Biochemist: The target is the tRNA uridine(34) hydroxylase N-terminal domain-containing protein from Mesangiospermae.

Target sequence: MAASESPTEGGDGAGVLLYYKYAPVPDIPSLVHFYESNCRSLALLGRVRIAPDGVNVTVGGSMPSLEKHIAAVKSMSLFEGTDFKLASCDHPSDDKIAKECGFTSLSIRVVKVLHWRYKMRNSISLY

Starting binder: SEEEEIQFFAMPADLEPKEAVGVLKAFGFTVKEVEAGYRKLKAKNPEAAAIFLSHVKLFEKLYR

This is the structural model for those sequences.
């Protein structure tokens, strides 16, 4: 409609988003600030881990907020080619854990390495 | 790919078991798939697998 009723669309329930990117992160402080600002404004909870060798994110919230988060992340060249794995917590089975999305807090942390990739590349970790 | 599957199961260590179980269930994993993912992760990254083990045990308890 021209008056822009915002019709209720399917997929406005809770969801979870998982994505990661293994690439050099050139400006860790700026990326931390992006996640703090974006996740707070979108009321997203979960875990963000940032290292010099990549980023690993698992967050939950409303599906519209998760879609806005994806759009913002895609605007950054660091994440070119990232596979965003998105799932709805409001699926037909009566699963209380899935409906709640499971997160109680937001934790954004800088870590030394993303552990799995570093071990795969080197038998002995320098960190 | 196999590396992507293993990375999926190497979730951050500080997820509570209920959080991790919720994520796995939302993505539609079965008990067998979670167990297989744990074995693949353990073969590649035993430290990450040790952290993930409590998530596996809770998932098995709830959905086996």
């Amino acid at each position: 409609m021209a008056a822009s009723e915002s019709p209720t669309e399917g997929g406005d329930g809770a969801g979870v988003l998982l994505y990661y990117k293994y690439a050099p992160v050139p400006d860790i402080p700026s990326l931390v600030h992006f996640y703090e600002s974006n996740c707070r404004s979108l009321a997203l909870l979960g875990r963000v881990r940032i290292a010099p060798d990549g980023v690993n994110v698992t967050v939950g919230g409303s599906m519209p907020s998760l879609e806005k988060h994806i759009a913002a992340v895609k605007s950054m060249s660091l994440f070119e080619g990232t596979d965003f794995k998105l799932a709805s917590c409001d699926h037909p089975s009566d699963d209380k854990i899935a409906k709640e999305c499971g997160f109680t807090s937001l934790s954004i942390r800088v870590v030394k390495v993303l552990h799995w990739r570093y071990k795969m590349r080197n038998s002995i970790s320098l960190y | 790919s196999e590396e992507e599957e293993i990375q999926f199961f190497a979730m951050p260590a500080d997820l509570e078991p209920k959080e991790a179980v919720g994520v796995l269930k939302a993505f539609g994993f079965t008990v067998k798939e979670v167990e297989a993912g744990y074995r693949k992760l353990k073969a590649k990254n035993p430290e990450a697998a040790a952290i993930f083990l409590s998530h596996v045990k809770l998932f098995e308890k709830l959905y086996r």

Structural biologist: All the structures and binding effects we discuss are computed, not measured.

Biochemist: What does E19F+Y63R do to the starting binder?

Structural biologist: Predicted affinity decreases. Binder E19, in helix 2, forms a salt bridge with target R47 and rests against F103, while binder Y63, in helix 4, only grazes target I97. The new design has no reliable pose. Phenylalanine cannot pair with arginine, a plausible cost, though the two replacements aren't separated.

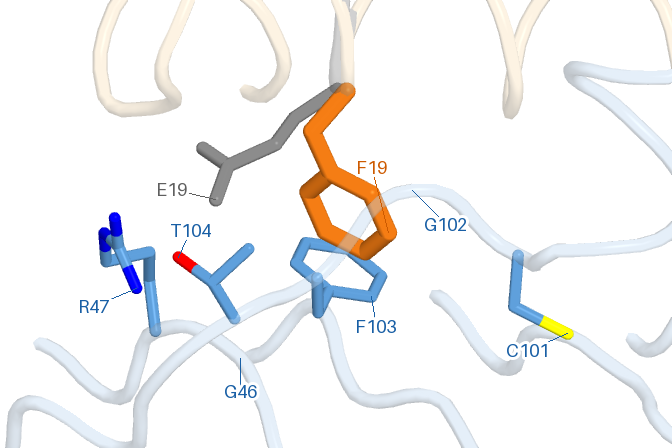
E19F near target R47 and F103, overlaid on the earlier pose, with the old side chain gray, the new one orange and target residues blue. Here and below, any dashes link polar atoms that lie close in one sampled model; the text follows the consensus of the predictions, so the two can differ.

Biochemist: And A26L+Y63R?

Structural biologist: It ranks worse than the incumbent, still the starting binder. A26, in binder helix 2, lightly touches target V16, A87, S88 and C89. The variant's placement is uncertain. Leucine may be too bulky there, but Y63R appears in both designs and could contribute to both declines.

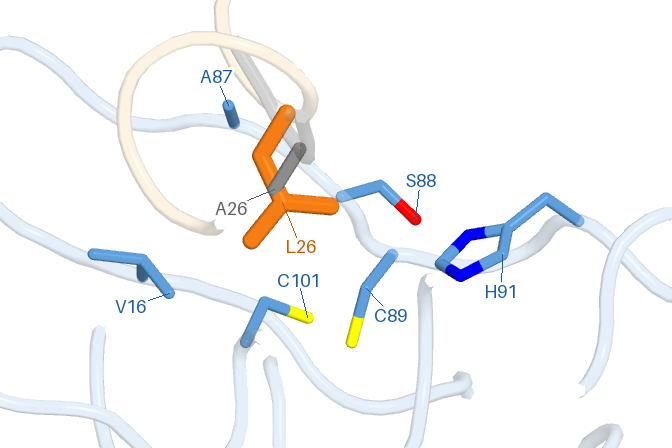
A26L beside target V16, A87, S88 and C89.

Biochemist: How does F8Y+F27V fare?

Structural biologist: The predicted effect is negative. Binder F8, in helix 1, lies against target L18 and K85. Binder F27, in helix 2, covers a strand surface made of target V16, L18, K85, L86 and A87. No dependable pose emerges, but I suspect valine covers too little of it, or tyrosine's hydroxyl suits its greasy surroundings poorly.

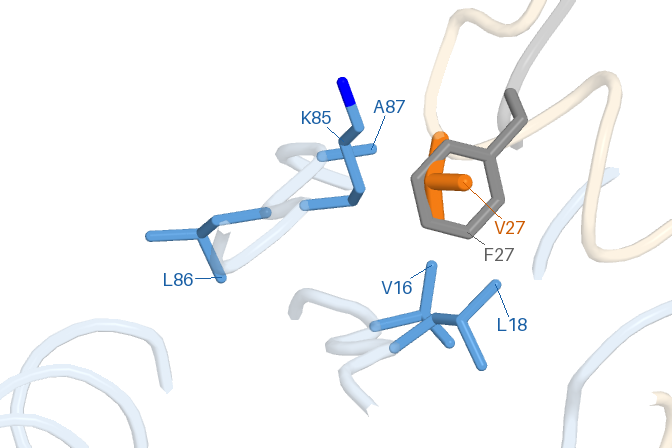
F27V with target V16, L18, K85, L86 and A87.

Biochemist: What about Q7K+G22A?

Structural biologist: That pair is expected to hurt. In binder helix 1, Q7 nestles against target Y20 and Y22, hydrogen bonding to the latter. Binder G22, in helix 2, has no lasting contact. The new binding mode is unresolved. Lysine's side chain cannot accept a hydrogen bond as glutamine's can, which may matter.

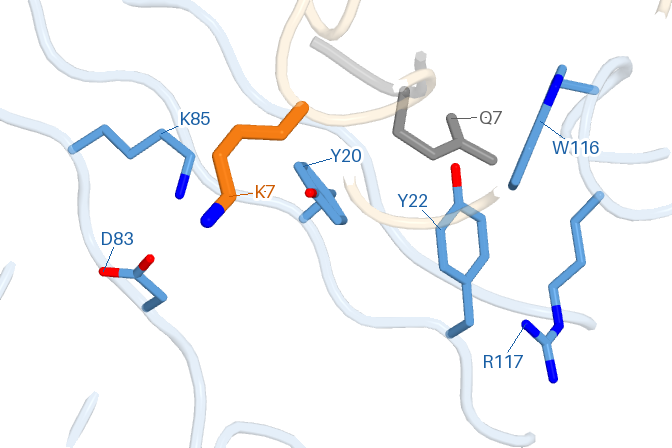
Q7K near target Y20 and Y22, superimposed on the earlier pose.

Biochemist: Where does V23K+L41F land?

Structural biologist: It ranks far worse, with no trustworthy pose. Binder V23, in helix 2, brushes target V16, T58 and F103, and binder L41, in helix 3, leans on target W116. A long, charged lysine may be unwelcome in that largely nonpolar spot, though phenylalanine could also crowd the tryptophan.

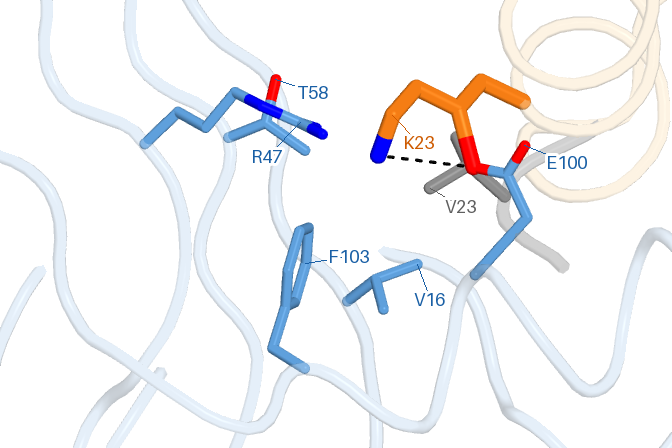
V23K among target V16, T58 and F103.

Biochemist: What happens with E3I+N45R?

Structural biologist: Predicted affinity is essentially unchanged, so the incumbent stays. Binder position 3, in helix 1, makes no persistent contact with either side chain. In a binder loop, N45 sits against target W116, whereas R45 meets target K119 as the pose shifts. One contact seems to be traded for another.

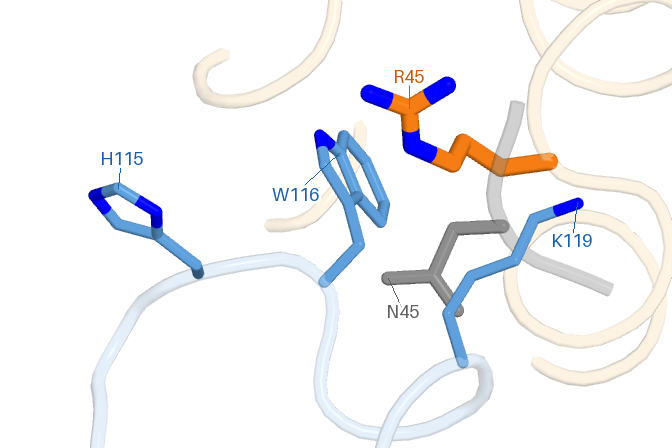
N45R with target H115, W116 and K119.

Biochemist: And E4V+V23M?

Structural biologist: The design ranks worse. Binder E4, in helix 1, has a backbone hydrogen bond to target Y20, and V23 has its light contacts around target V16. The variant cannot be placed with confidence. Valine is a poorer helix former than glutamate, and methionine may be too long for position 23; either could be responsible.

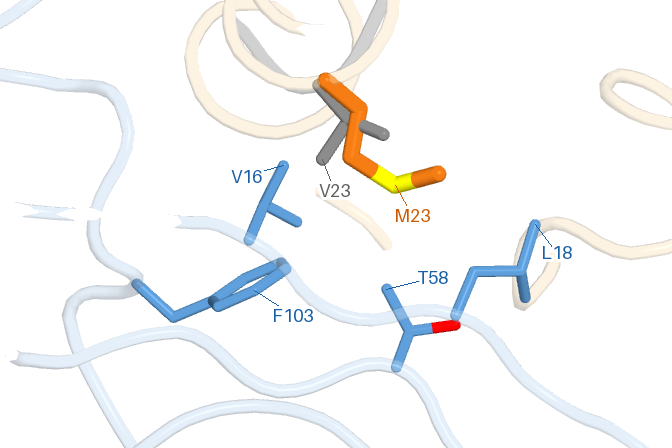
V23M near target V16, L18, T58 and F103.

Biochemist: What comes of V23E+K25E?

Structural biologist: Predicted affinity decreases sharply, and the pose is undetermined. Both sit in binder helix 2, where K25 only skims target H91. Lysine, methionine and glutamate at 23 have now all accompanied declines, suggesting limited room near target V16 and F103, although each came with another replacement.

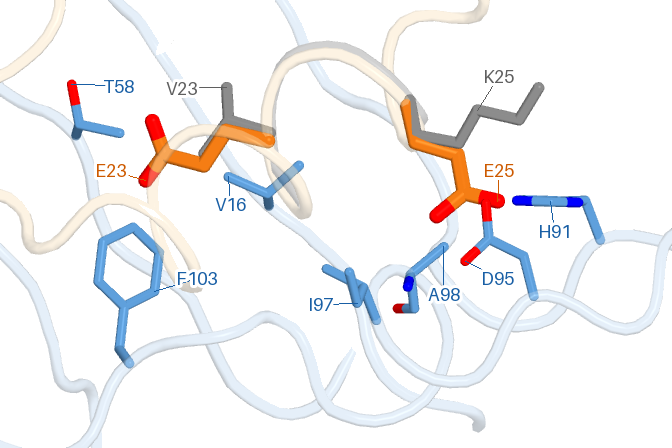
V23E+K25E near target V16, F103 and H91, laid over the earlier pose.

Biochemist: How about F8Y+E19K?

Structural biologist: These are expected to hurt. There is no firm pose to inspect, but lysine would put a positive charge where binder E19 pairs with target R47. F8Y also recurs, adding a hydroxyl to the ring that meets target L18 and K85, so the blame remains unassigned.

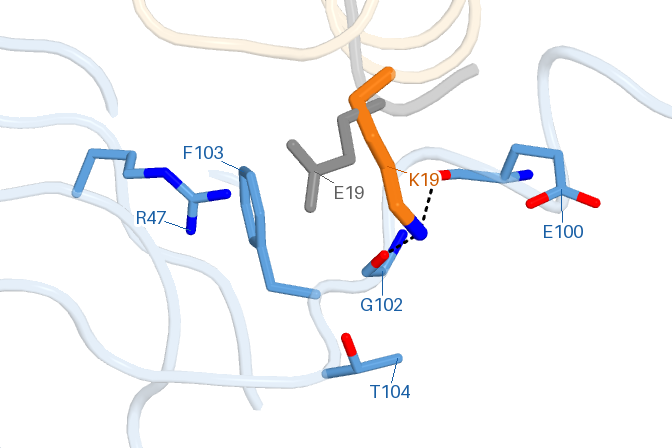
E19K beside target R47 and F103.

Biochemist: What does A10F+V23T give?

Structural biologist: Predicted affinity increases greatly, and this becomes the incumbent. In binder helix 1, A10 hardly reaches target N56 and W116, whereas F10 presses against W116, M120 and S123. Binder T23, about valine's size, settles onto target V16. The pose shifts: binder Q7 gains a hydrogen bond to target N56, binder M11 meets target Y20 and V57, and binder N45 leaves W116. The ring probably fills vacant space, but neither replacement is isolated.

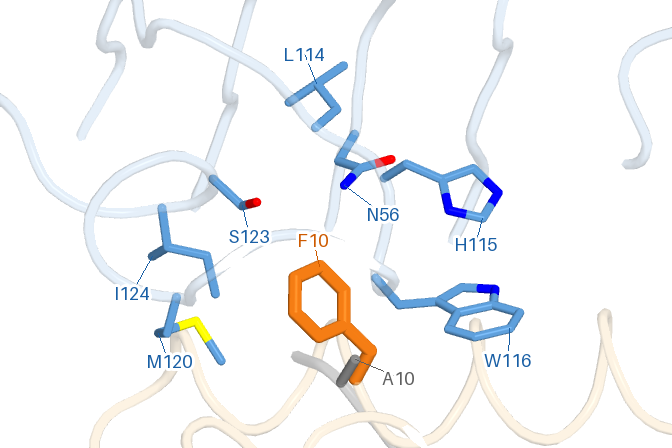
A10F with target N56, W116, M120 and S123.

Biochemist: On that background, what does Q7A+M11L do?

Structural biologist: The predicted effect is strongly negative. Alanine gives up binder Q7's packing on target Y20, Y22 and W116 and its hydrogen bonds to Y22 and N56. Binder M11, in the same helix, fits against target L18, Y20, N56 and V57; leucine merely grazes L18, T58 and W116. The binder shifts, and new contacts from its F10 and P12 apparently cannot compensate.

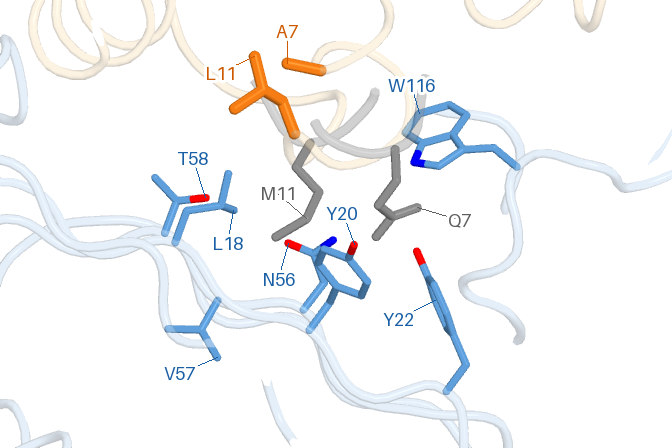
Q7A+M11L around target L18, Y20, Y22, N56 and W116.

Biochemist: And D14N+E47K?

Structural biologist: It ranks far below the incumbent. Binder D14, in helix 1, has a salt bridge with target R49 and a backbone hydrogen bond to target R47; neutral asparagine scarcely contacts either. In binder helix 4, K47 keeps E47's packing on target M120 but loses the hydrogen bond to its backbone and the salt bridge with target R121. Both remove acids facing arginines, the likely cost.

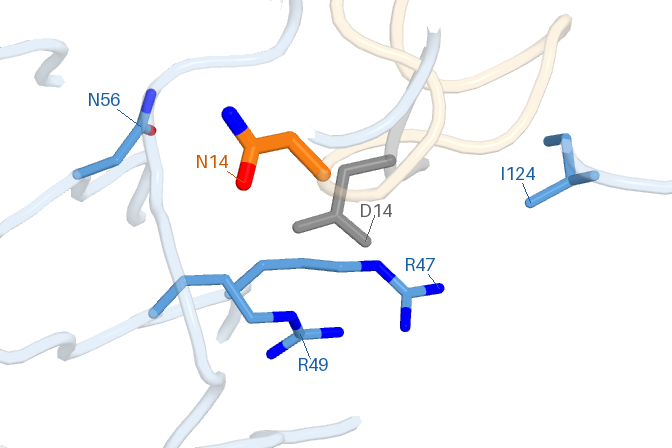
D14N beside target R47 and R49.

Biochemist: What is the outcome for E3P+E47I?

Structural biologist: A large decrease in predicted affinity. In the incumbent, binder E3 lies on target W116 and pairs with R117; proline holds neither. Binder I47 loses the links to target M120 and R121 and just brushes Y127. The pose moves, and binder I6 and Q7 lose contacts too. Removing two salt bridges may destabilize the whole arrangement.

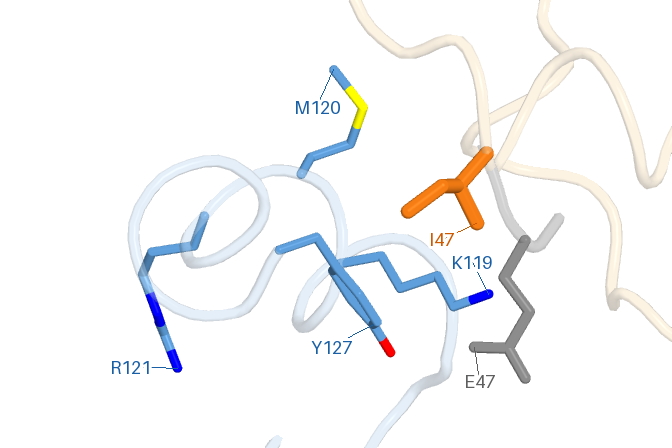
E47I with target M120, R121 and Y127.

Biochemist: How does E4Q+G22P rank?

Structural biologist: Far worse, and without a credible pose. Binder E4 now only grazes target Y20, and binder G22 only target I97 and C101, so those contacts explain little. Proline lacks the backbone hydrogen a helix needs and may distort helix 2, though that is inference.

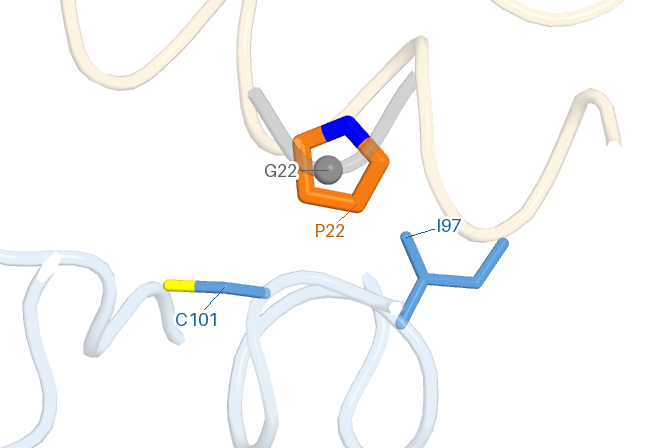
G22P near target I97 and C101.

Biochemist: What about P12M+K44E?

Structural biologist: The predicted effect is positive, and both carry forward in the new incumbent. In binder helix 1, P12 has no stable contact and M12 just reaches target L18. In helix 3, binder E44 rests on target W116 as K44 did. A few contacts elsewhere disappear, so contacts don't explain the gain. Removing proline might steady helix 1, or glutamate might suit nearby target R117.

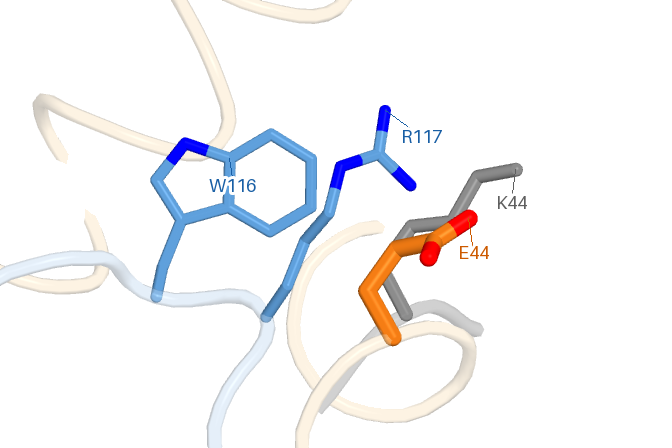
K44E beside target W116 and R117.

Biochemist: And I6V+E44K from there?

Structural biologist: It ranks about level, and the incumbent is kept. Both binder positions still touch target W116, including the smaller valine in helix 1. Restoring lysine at little apparent cost suggests that charge at 44 is not decisive, unless I6V offsets it.

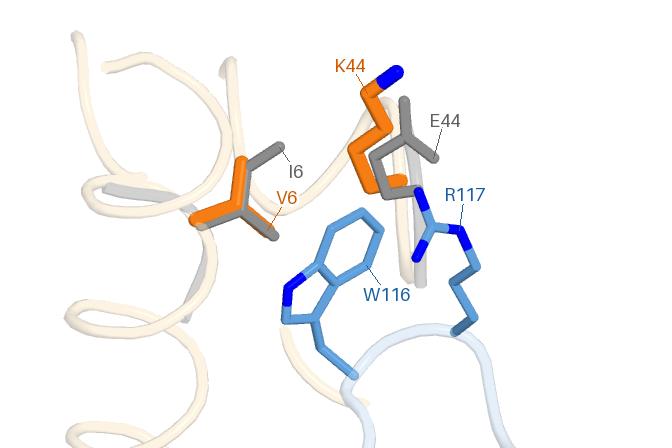
I6V+E44K with target W116 and R117.

Biochemist: What does D14N+T23V do?

Structural biologist: Predicted affinity decreases. Binder N14 again loses the salt bridge to target R49 and the backbone hydrogen bond to R47. Binder V23 keeps threonine's contact with target V16 and adds F103. That points toward the missing charge at 14, although valine's share isn't isolated.

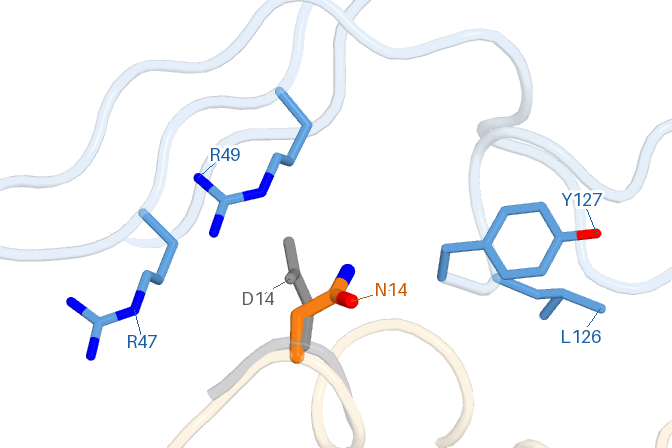
D14N with target R47, R49 and L126.

Biochemist: And Q7L+F8Y?

Structural biologist: They are expected to hurt considerably. Leucine cannot make binder Q7's hydrogen bonds to target Y22 and N56, and it keeps no regular contact. Binder Y8 leaves target L18 and only skims W116. The pose changes, pulling binder E3 and I6 off W116. Helix 1 seems to lose its anchoring.

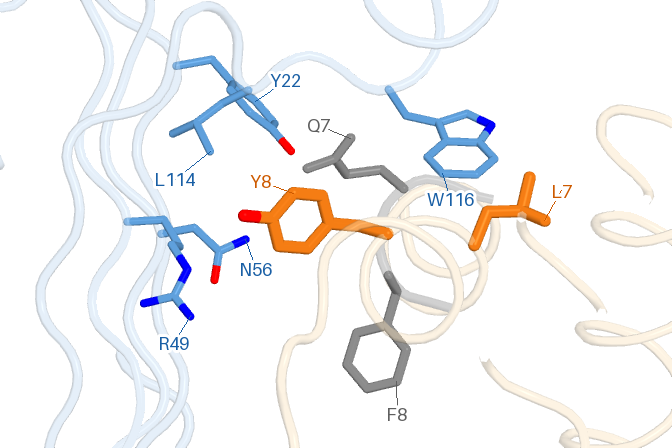
Q7L+F8Y near target Y22, N56 and W116, with the old binder superimposed on the new pose.

Biochemist: What about Q7E+K18P?

Structural biologist: The predicted effect is roughly neutral, so neither is adopted. Binder E7 keeps the packing on target Y20, Y22 and W116 and the hydrogen bond to Y22, swapping the bond to N56 for one to W116. Glutamate's similar shape and accepting oxygens may explain that. Binder position 18, in helix 2, lightly touches target C101 and G102 either way.

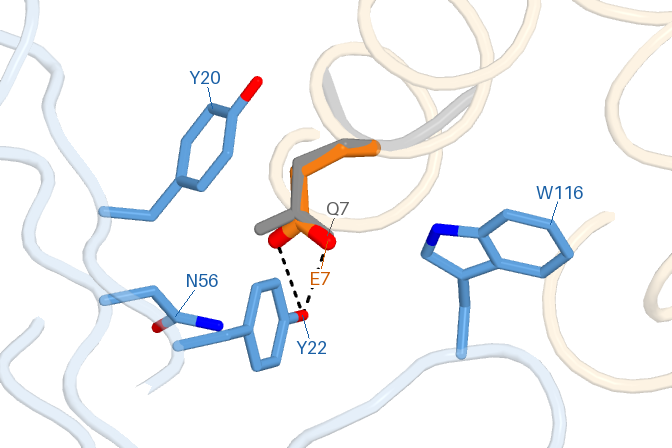
Q7E among target Y20, Y22, N56 and W116.

Biochemist: Which design is best overall?

Structural biologist: The one carrying A10F+P12M+V23T+K44E. It ranks far better than the start, with a confidently predicted interface.

Final binder: SEEEEIQFFFMMADLEPKEAVGTLKAFGFTVKEVEAGYRKLKAENPEAAAIFLSHVKLFEKLYR

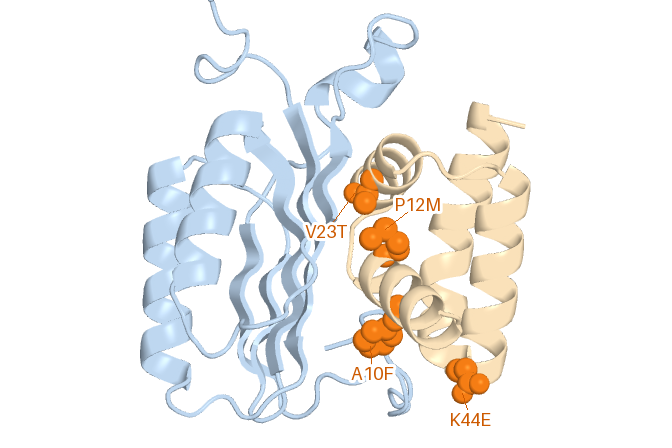
The final complex, with the target pale blue, the binder pale orange and side chains that differ from the start as orange spheres.

Biochemist: So what does this target want from a binder?

Structural biologist: The predictions favor nonpolar packing flanked by acids, though paired replacements leave individual roles tentative. Binder helix 1 carries much of the interface. Position 7 suits glutamine or glutamate, hydrogen bonding to target Y22. F8 and M11 cover target L18, with M11 also reaching Y20 and V57, while F10 and I6 meet target W116. In helix 2, the models favor a compact residue at 23, such as threonine, against target V16, and phenylalanine at 27 across target V16 and K85 through A87.

They also favor binder E3, D14 and E19 opposite target R117, R49 and R47, respectively. Binder E47 is worth keeping too, though its final contact is with target K119 rather than R121. Binder position 44 appears to tolerate either charge.

The predictions argue against removing those acids, long side chains at 23, alanine, leucine or lysine at 7, tyrosine at 8, and proline at 22.